User: How does a nanobody grip a site that is part greasy loop and part polar, charged helix? The target is a TubC N-terminal docking domain-containing protein from Aquabacterium sp., possibly just one domain of it.

Target: MDDFFALPAFKPQDALVNLRRQLRELKLTERAGGELVRFELAGDTVVELKAEADAIAARIARRPARTPEWDSRRIASSADLRAFADDAKKRVSRWAEDRD

Starting nanobody: QVQLVESGGGSVQAGGSLRLSCAASGRTSGLLFMAWFRQAPGKERENVAVIELALDTTYYAESVKGRFTISRDNAKNTVYLQMNSLKPEDTAVYYCAATDREATEQIGRRDMVYWGQGTQVTVSS

The two are predicted to dock like this:
């Protein structure tokens, strides 16, 4: 009886493509340079991503600023990816409300 | 604490189509996979389709591949099963399932934590 589907190993490069799409849907502006991908809100970098051998190294700003305070995250699973994307969505919504 | 409610079941002639819906409520933000299972009379419950919620990656049993499509509506925490080209062999109770447990090598029935009540699908020849 076939009770399961096999899951592929986490592939940081594929996950990064997906995460970049989600961040663009939040209306953040992507700036790619070499291995580092940055996302800006109104000219301030608020997310930085770098694919490594077995994870995505990520940073997200506590609030938009020229030199923000950063929260660092390691994305090594689909659960980590979902948690990071949800966190980014919540922060961006909060920052938009603060501007109004 | 997640509740799953299925809808969209019914009777249809062979070759027809049905669309099942599964609405998730409660602490849904932690869910990692949602799935459809089915159970025909006298048979064990079998995995039909799974969607991985972070990447929208989909998986299908060979018996339904090409005919069924699992999808989701991000805004409503709702998962769908579009069933086309239905056959009498597809007659079963269809269950929505979900899990908030990480899975790394495989995903199946034993990983599912939350189950719906089931919705009947009947395909007549």
């Amino acid at each position: 009886m076939d009770d399961f589907f096999a899951l592929p190993a986490f592939k940081p490069q594929d996950a990064l493509v997906n995460l970049r799409r989600q961040l663009r849907e939040l209306k953040l502006t992507e700036r790619a340079g070499g291995e580092l991908v940055r996302f800006e809100l109104a000219g301030d970098t608020v997310v930085e991503l770098k694919a490594e051998a077995d994870a995505i190294a990520a940073r997200i700003a506590r609030r938009p600023a020229r030199t923000p305070e950063w929260d660092s995250r390691r994305i090594a699973s689909s659960a980590d990816l979902r948690a990071f994307a949800d966190d980014a969505k919540k922060r961006v919504s909060r920052w938009a409300e603060d501007r109004d | 604490q997640v509740q799953l409610v299925e809808s969209g079941g019914g009777s249809v002639q062979a070759g027809g189509s049905l669309r099942l819906s599964c609405a998730a409520s409660g602490r849904t933000s932690g869910l990692l996979f949602m799935a459809w299972f089915r159970q025909a009379p006298g048979k064990e419950r079998e995995n039909v389709a799974v969607i991985e919620l972070a990447l929208d990656t989909t998986y299908y049993a060979e018996s339904v591949k090409g005919r069924f499509t699992i999808s989701r509506d991000n805004a409503k925490n709702t998962v769908y099963l579009q069933m086309n080209s239905l056959k009498p062999e597809d007659t079963a109770v269809y269950y929505c399932a979900a899990t908030d447990r990480e899975a790394t090598e495989q995903i199946g029935r034993r990983d599912m934590v939350y189950w719906g009540q089931g919705t009947q699908v009947t395909v007549s020849s």

Expert: It must cover nonpolar side chains while giving buried polar groups partners. The starting design meets the target's loop at Phe4, Phe5, Leu7 and Pro8, and its helices around Asn18, Ser78 and Arg82. All structures and outcomes here are computed, with no experiment to confirm them. Numbering is sequential along each chain, not by an antibody scheme. Mutated residues are the binder's, and those they touch are the target's.

User: What do A54L and G108S do? Ala54 in CDR2 rests on Ser78, and Gly108 in CDR3 grazes Asp3 and Phe4.

Expert: The mutant scores level with the start, which stays. Neither new side chain can be placed reliably.

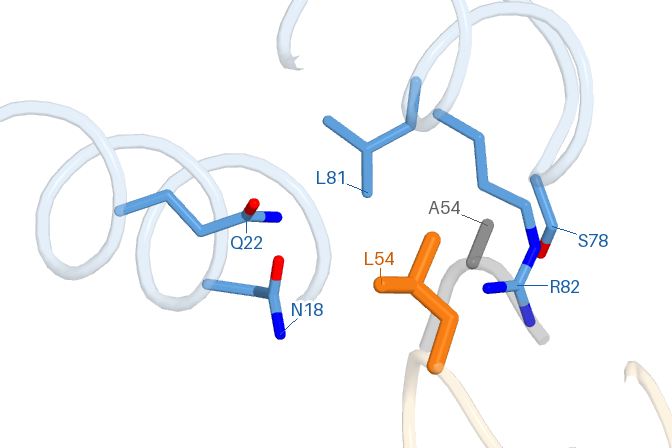
A54L near target Ser78, Leu81 and Arg82, with old side chains gray, new ones orange and target residues blue. Here and below, any dashes link polar atoms that lie close in one sampled model; the discussion ignores those that don't recur across predictions.

User: And Q106R? Gln106 in CDR3 lies against Phe4.

Expert: No real change is predicted, so it is not kept. Arginine also lies against Phe4, perhaps because either long side chain can cover the ring.

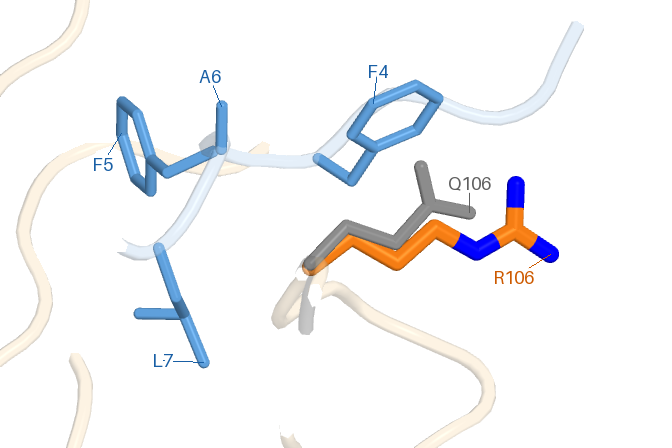
Q106R with target Phe4 through Leu7.

User: What about A54Y, again replacing the alanine on Ser78?

Expert: It is expected to help, and becomes the best design so far. Tyr54 contacts Leu81 and Arg82 and makes a backbone-mediated hydrogen bond with Asn18, while the binder's Leu32 gains Ser78 and Arg82. A ring with a polar tip plausibly suits this mixed surface.

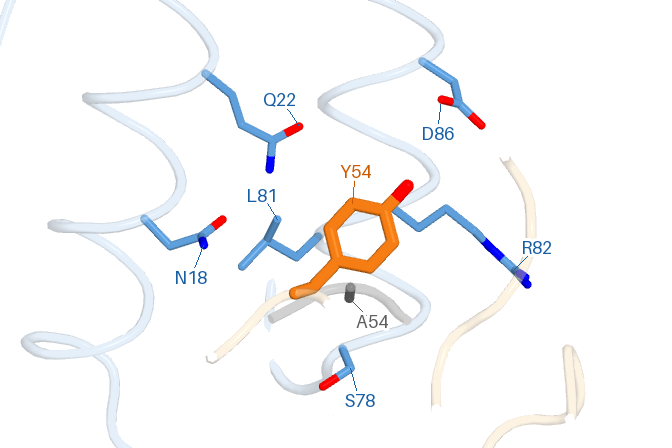
A54Y among target Asn18, Leu81 and Arg82.

User: I107P? Ile107 in CDR3 touches Leu7 and pairs backbones with Phe5.

Expert: That brings a large predicted loss, and the pose is uncertain. Proline lacks an amide hydrogen and constrains the chain, which probably disrupts the pairing.

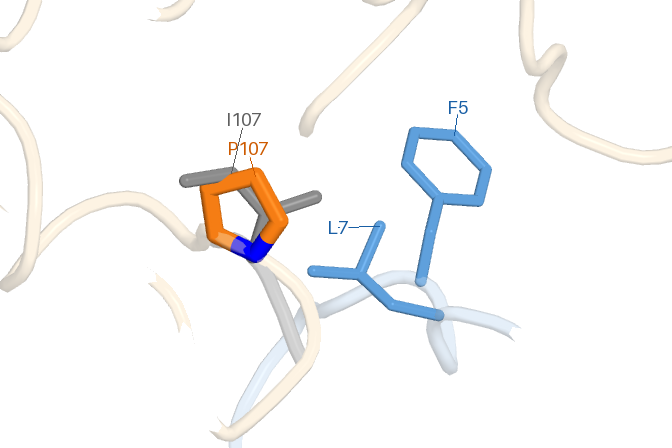
I107P overlaid on the earlier pose, beside target Phe5 and Leu7.

User: Take V50L, D56H and Q106R together. In CDR2, Val50 touches Phe5 and Asp56 brushes Asn18; Gln106 covers Phe4.

Expert: This mutant scores below the best design so far. Phe5 and Phe4 stay covered and His56 skims Asn18 and Arg21, but the binder's Glu52 loses its Ser78 bond and Tyr54 leaves Leu81. Q106R alone was neutral earlier, so I suspect the CDR2 mutations.

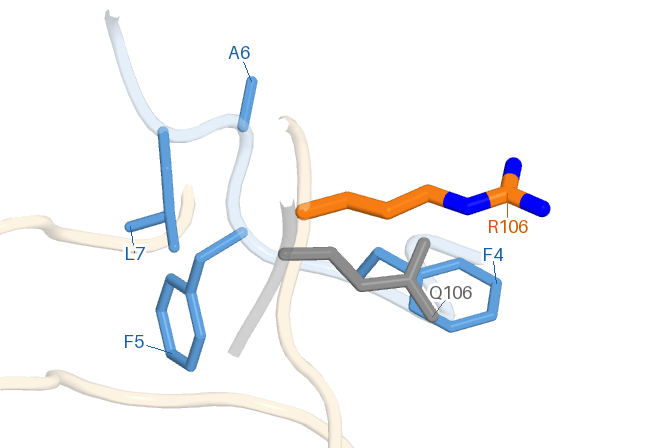
Q106R beside target Phe4 and Phe5.

User: How about L31F, F33Y and T104F? In CDR1, Leu31 grazes Arg82 and Phe33 touches Leu7; Thr104 in CDR3 skims Leu7 and Pro8.

Expert: The calculation shows no clear preference, so they are left out. The pose shifts: Tyr33 reaches Phe5, Leu7 and Pro8, Phe104 meets Leu7, and Phe31 finds no lasting partner. The binder's Leu32 leaves Ser78 and Ala79, so helix losses may offset loop gains.

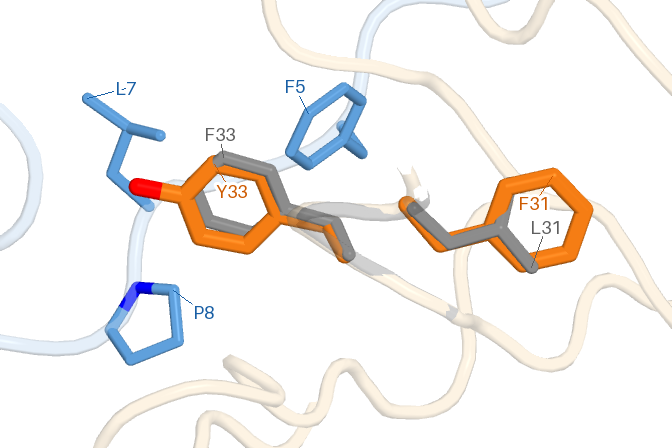
F33Y and L31F with target Phe5, Leu7 and Pro8, the old binder overlaid on the new pose.

User: L32W? Leu32 in CDR1 nestles against Ser78, Ala79 and Arg82.

Expert: It is predicted to bind more weakly. Tryptophan has no dependable placement and may be too bulky here.

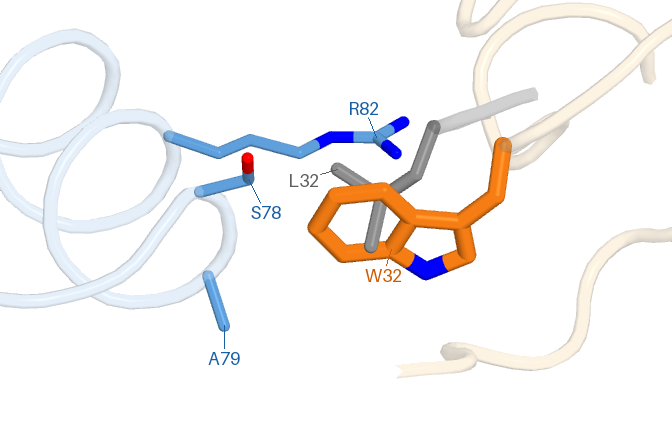
L32W by target Ser78, Ala79 and Arg82.

User: Glu52 in CDR2 hydrogen-bonds to Ser78. What does E52N do?

Expert: It scores about the same, and glutamate stays. Asparagine keeps the bond, suggesting that a charge is not essential.

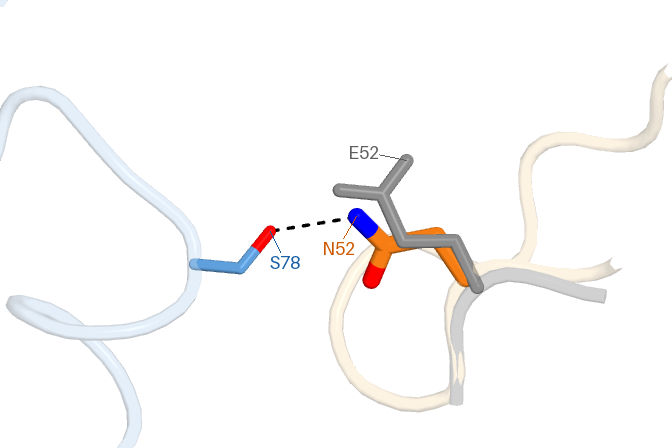
E52N facing target Ser78.

User: And E105Y with G108D? Glu105 in CDR3 pairs backbones with Leu7, and Gly108 lightly touches Asp3 and Phe4.

Expert: The pair is disfavored by the calculation. Tyr105 preserves the pairing and Asp108 contacts Phe4. An acid near the target's Asp3 could be costly, but neither mutation is isolated.

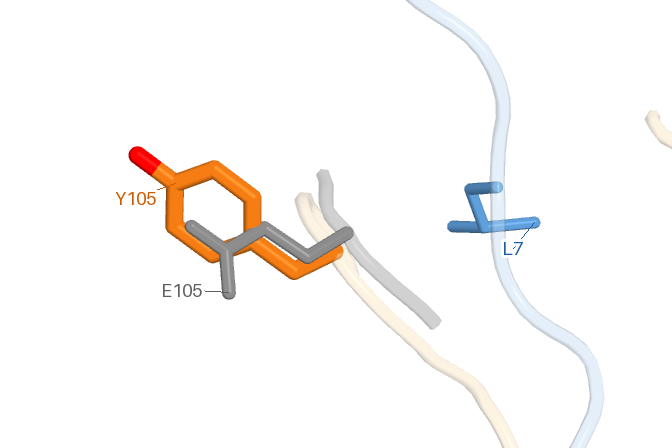
E105Y alongside target Leu7.

User: What of L55I, D100E and Q106W? Leu55 in CDR2 touches Ala15, Asp100 in CDR3 grazes Arg82, and Gln106 covers Phe4.

Expert: Together they are expected to hurt. The model cannot position them with confidence, leaving the cause open.

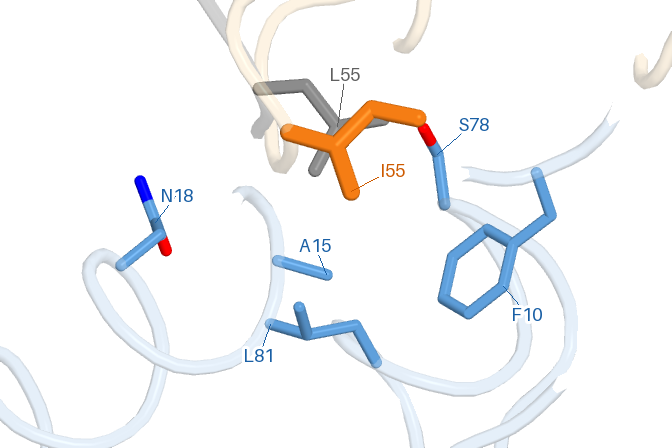
L55I near target Ala15, Asn18 and Leu81.

User: E105T with Q106R? These are the positions pairing with Leu7 and covering Phe4.

Expert: This is a predicted gain, and both join Tyr54 in the best design so far. The contacts are unchanged and do not explain it. Threonine favors extended backbones, and the net charge becomes more positive near the target's acidic N-terminus, but neither mutation alone can take credit.

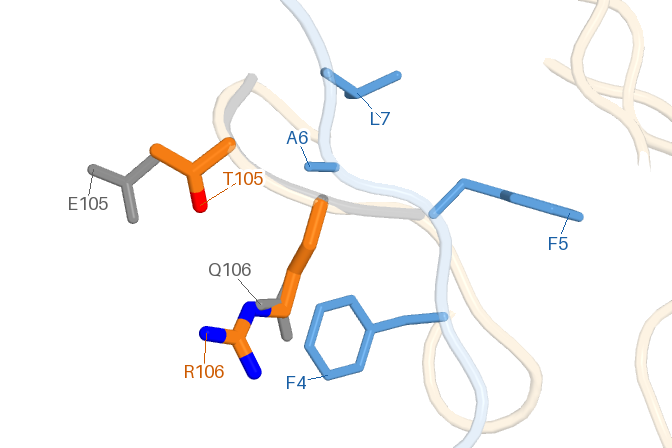
Q106R and E105T along target Phe4 through Leu7.

User: What if Glu52, the partner of Ser78, takes E52Q?

Expert: It scores below the best design so far, although the bond survives. Since asparagine was tolerated, lost charge alone is an unlikely reason, and the contacts offer no other.

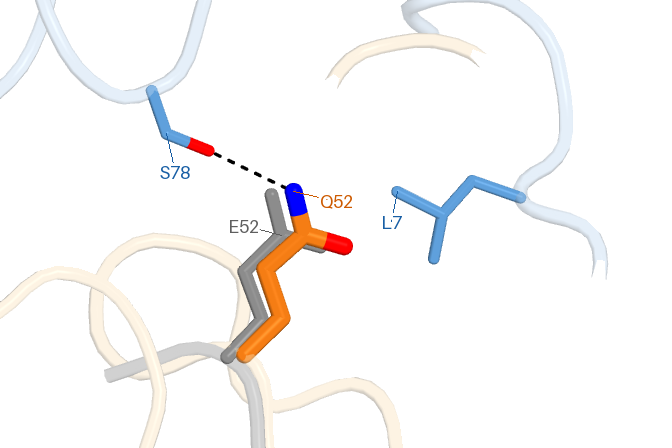
E52Q with target Ser78 and Leu7.

User: G108R, at the glycine skirting Asp3 and Phe4?

Expert: It is predicted to bind much more weakly. Arg108 reaches Phe4, but the binder's Asp100 loses a backbone-mediated bond with Arg82. With serine tolerated and aspartate in a disfavored mutant, this position may need to stay small.

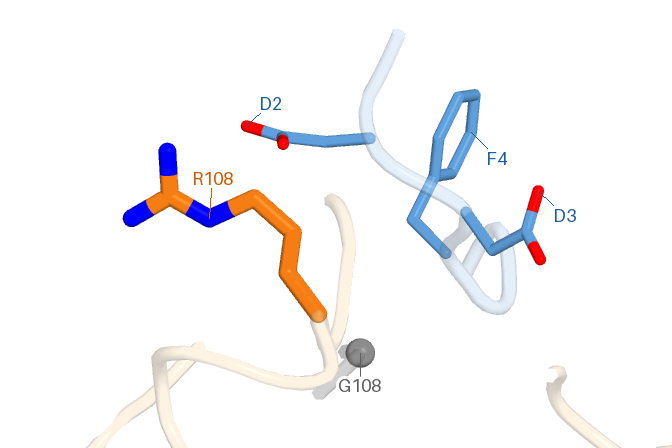
G108R by target Asp2, Asp3 and Phe4.

User: Y54E? Tyr54 bonds with Asn18 and leans on Leu81 and Arg82.

Expert: A predicted loss follows. Glu54 gains a salt bridge to Arg82 and a hydrogen bond to Gln22, but the Asn18 bond goes, and the binder's Leu32 leaves Ser78 and Arg82. Charge pairing apparently cannot replace tyrosine's fit.

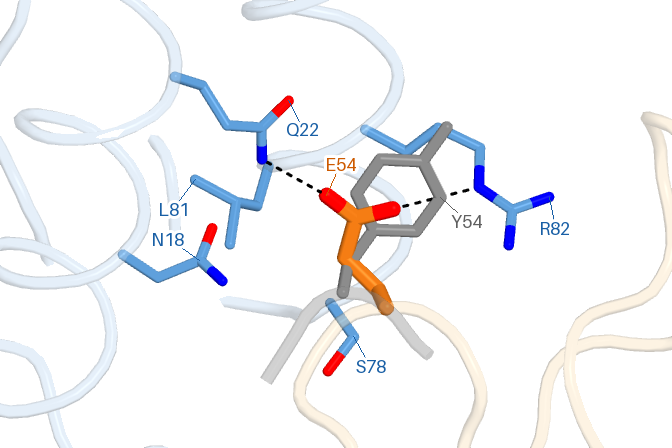
Y54E among target Asn18, Gln22 and Arg82.

User: And D56L, where Asp56 just brushes Asn18 and Arg21?

Expert: The calculation disfavors it. Leucine only skims Asn18, and the binder's Glu52 loses its Ser78 bond, as in the mutant containing D56H. Aspartate may suit these polar neighbors and help position CDR2.

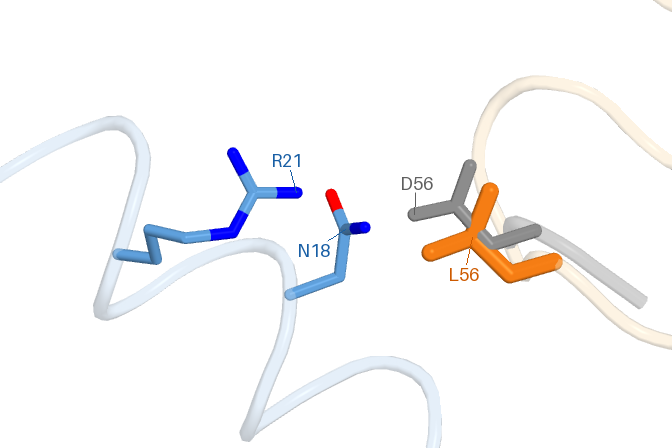
D56L near target Asn18 and Arg21.

User: S29W, G30S and V50M? In CDR1, Ser29 grazes Arg82 and Gly30 has a backbone-mediated bond with it; Val50 touches Phe5.

Expert: The mutant scores above the best design so far and replaces it. Trp29 skims Arg82 and Asp86, Ser30 keeps the bond, and Met50 stays on Phe5. The binder's Asn47 and Asp56 gain hydrogen bonds to the Asp3 backbone and Asn18, respectively. Flexible methionine may fit Phe5 well, though the contributions cannot be separated.

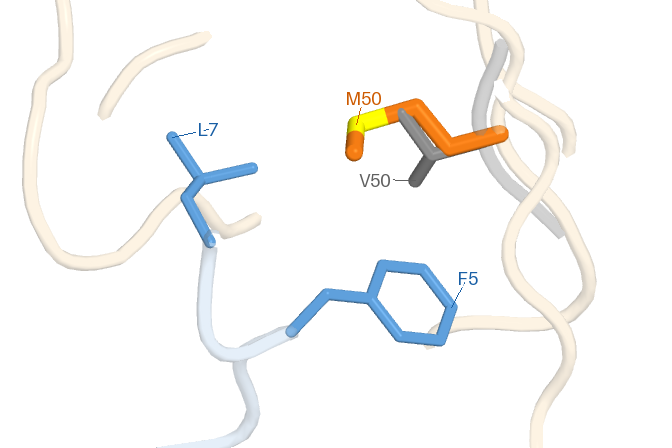
V50M with target Phe5 and Leu7.

User: L55P, D56Y and R106K? Leu55 touches Ala15 and Leu81, Asp56 bonds with Asn18 and forms a salt bridge with Arg21, and Arg106 covers Phe4.

Expert: They are expected to hurt badly, and no trustworthy pose emerges. Proline could distort CDR2 and tyrosine forfeits the salt bridge, but blame remains uncertain.

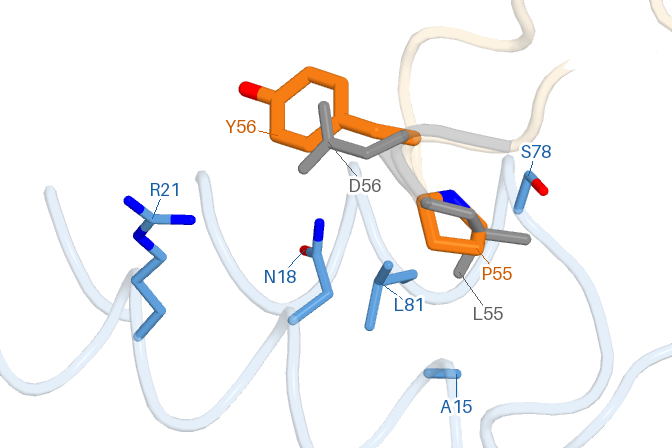
L55P and D56Y near target Ala15, Asn18, Arg21 and Leu81.

User: F33Y, Y54F and R110K? Phe33 touches Leu7, Tyr54 bonds with Asn18 and contacts Gln22, Leu81 and Arg82, and Arg110 in CDR3 grazes Asp2.

Expert: The calculation strongly disfavors them, and their placement is unresolved. Losing the Tyr54 hydroxyl is a plausible cause, though it is not isolated.

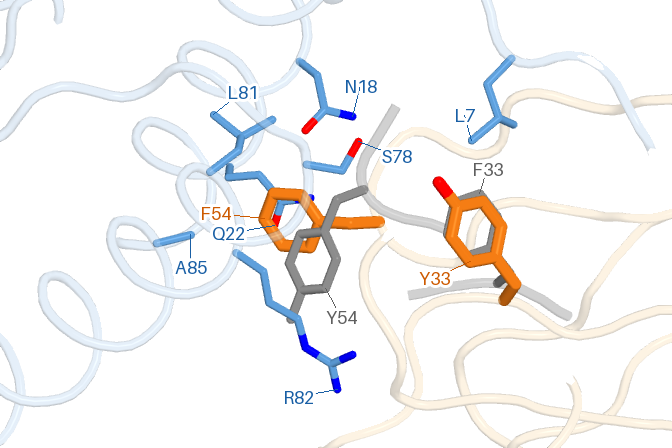
Y54F and F33Y with target Leu7, Asn18, Leu81 and Arg82.

User: Which design is best overall, and what does this target want?

Expert: The best carries S29W, G30S, V50M, A54Y, E105T and Q106R. It is predicted to bind much more tightly than the start, with a moderately confident interface.

Final nanobody: QVQLVESGGGSVQAGGSLRLSCAASGRTWSLLFMAWFRQAPGKERENVAMIELYLDTTYYAESVKGRFTISRDNAKNTVYLQMNSLKPEDTAVYYCAATDREATTRIGRRDMVYWGQGTQVTVSS

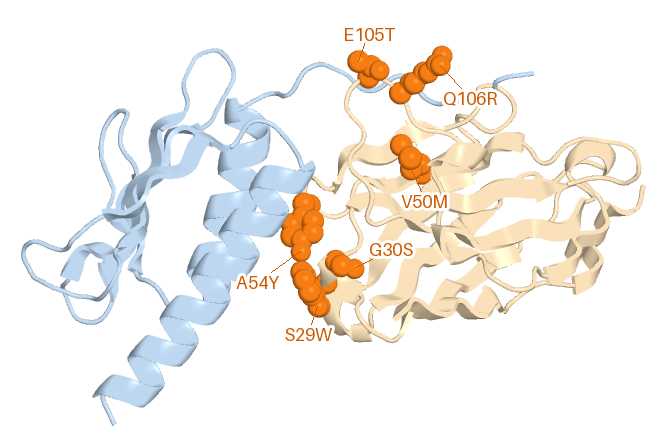
The final complex, with the target pale blue, the binder pale orange and mutated side chains as orange spheres.

At the target's loop, the predictions favor backbone pairing from the binder's Thr105 and Ile107, a long side chain at 106 over Phe4, and hydrophobic cover for Phe5 and Leu7 from Phe33, Met50 and Tyr59. At the helices, they favor a binder with tyrosine at 54, leucines at 32 and 55, glutamate or asparagine at 52 for Ser78, and aspartate at 56 for Asn18 and Arg21. They disfavor proline at 107, bulk at 32 or 108, glutamine at 52, leucine at 56, and trading Tyr54 for an acid, even one that forms a salt bridge.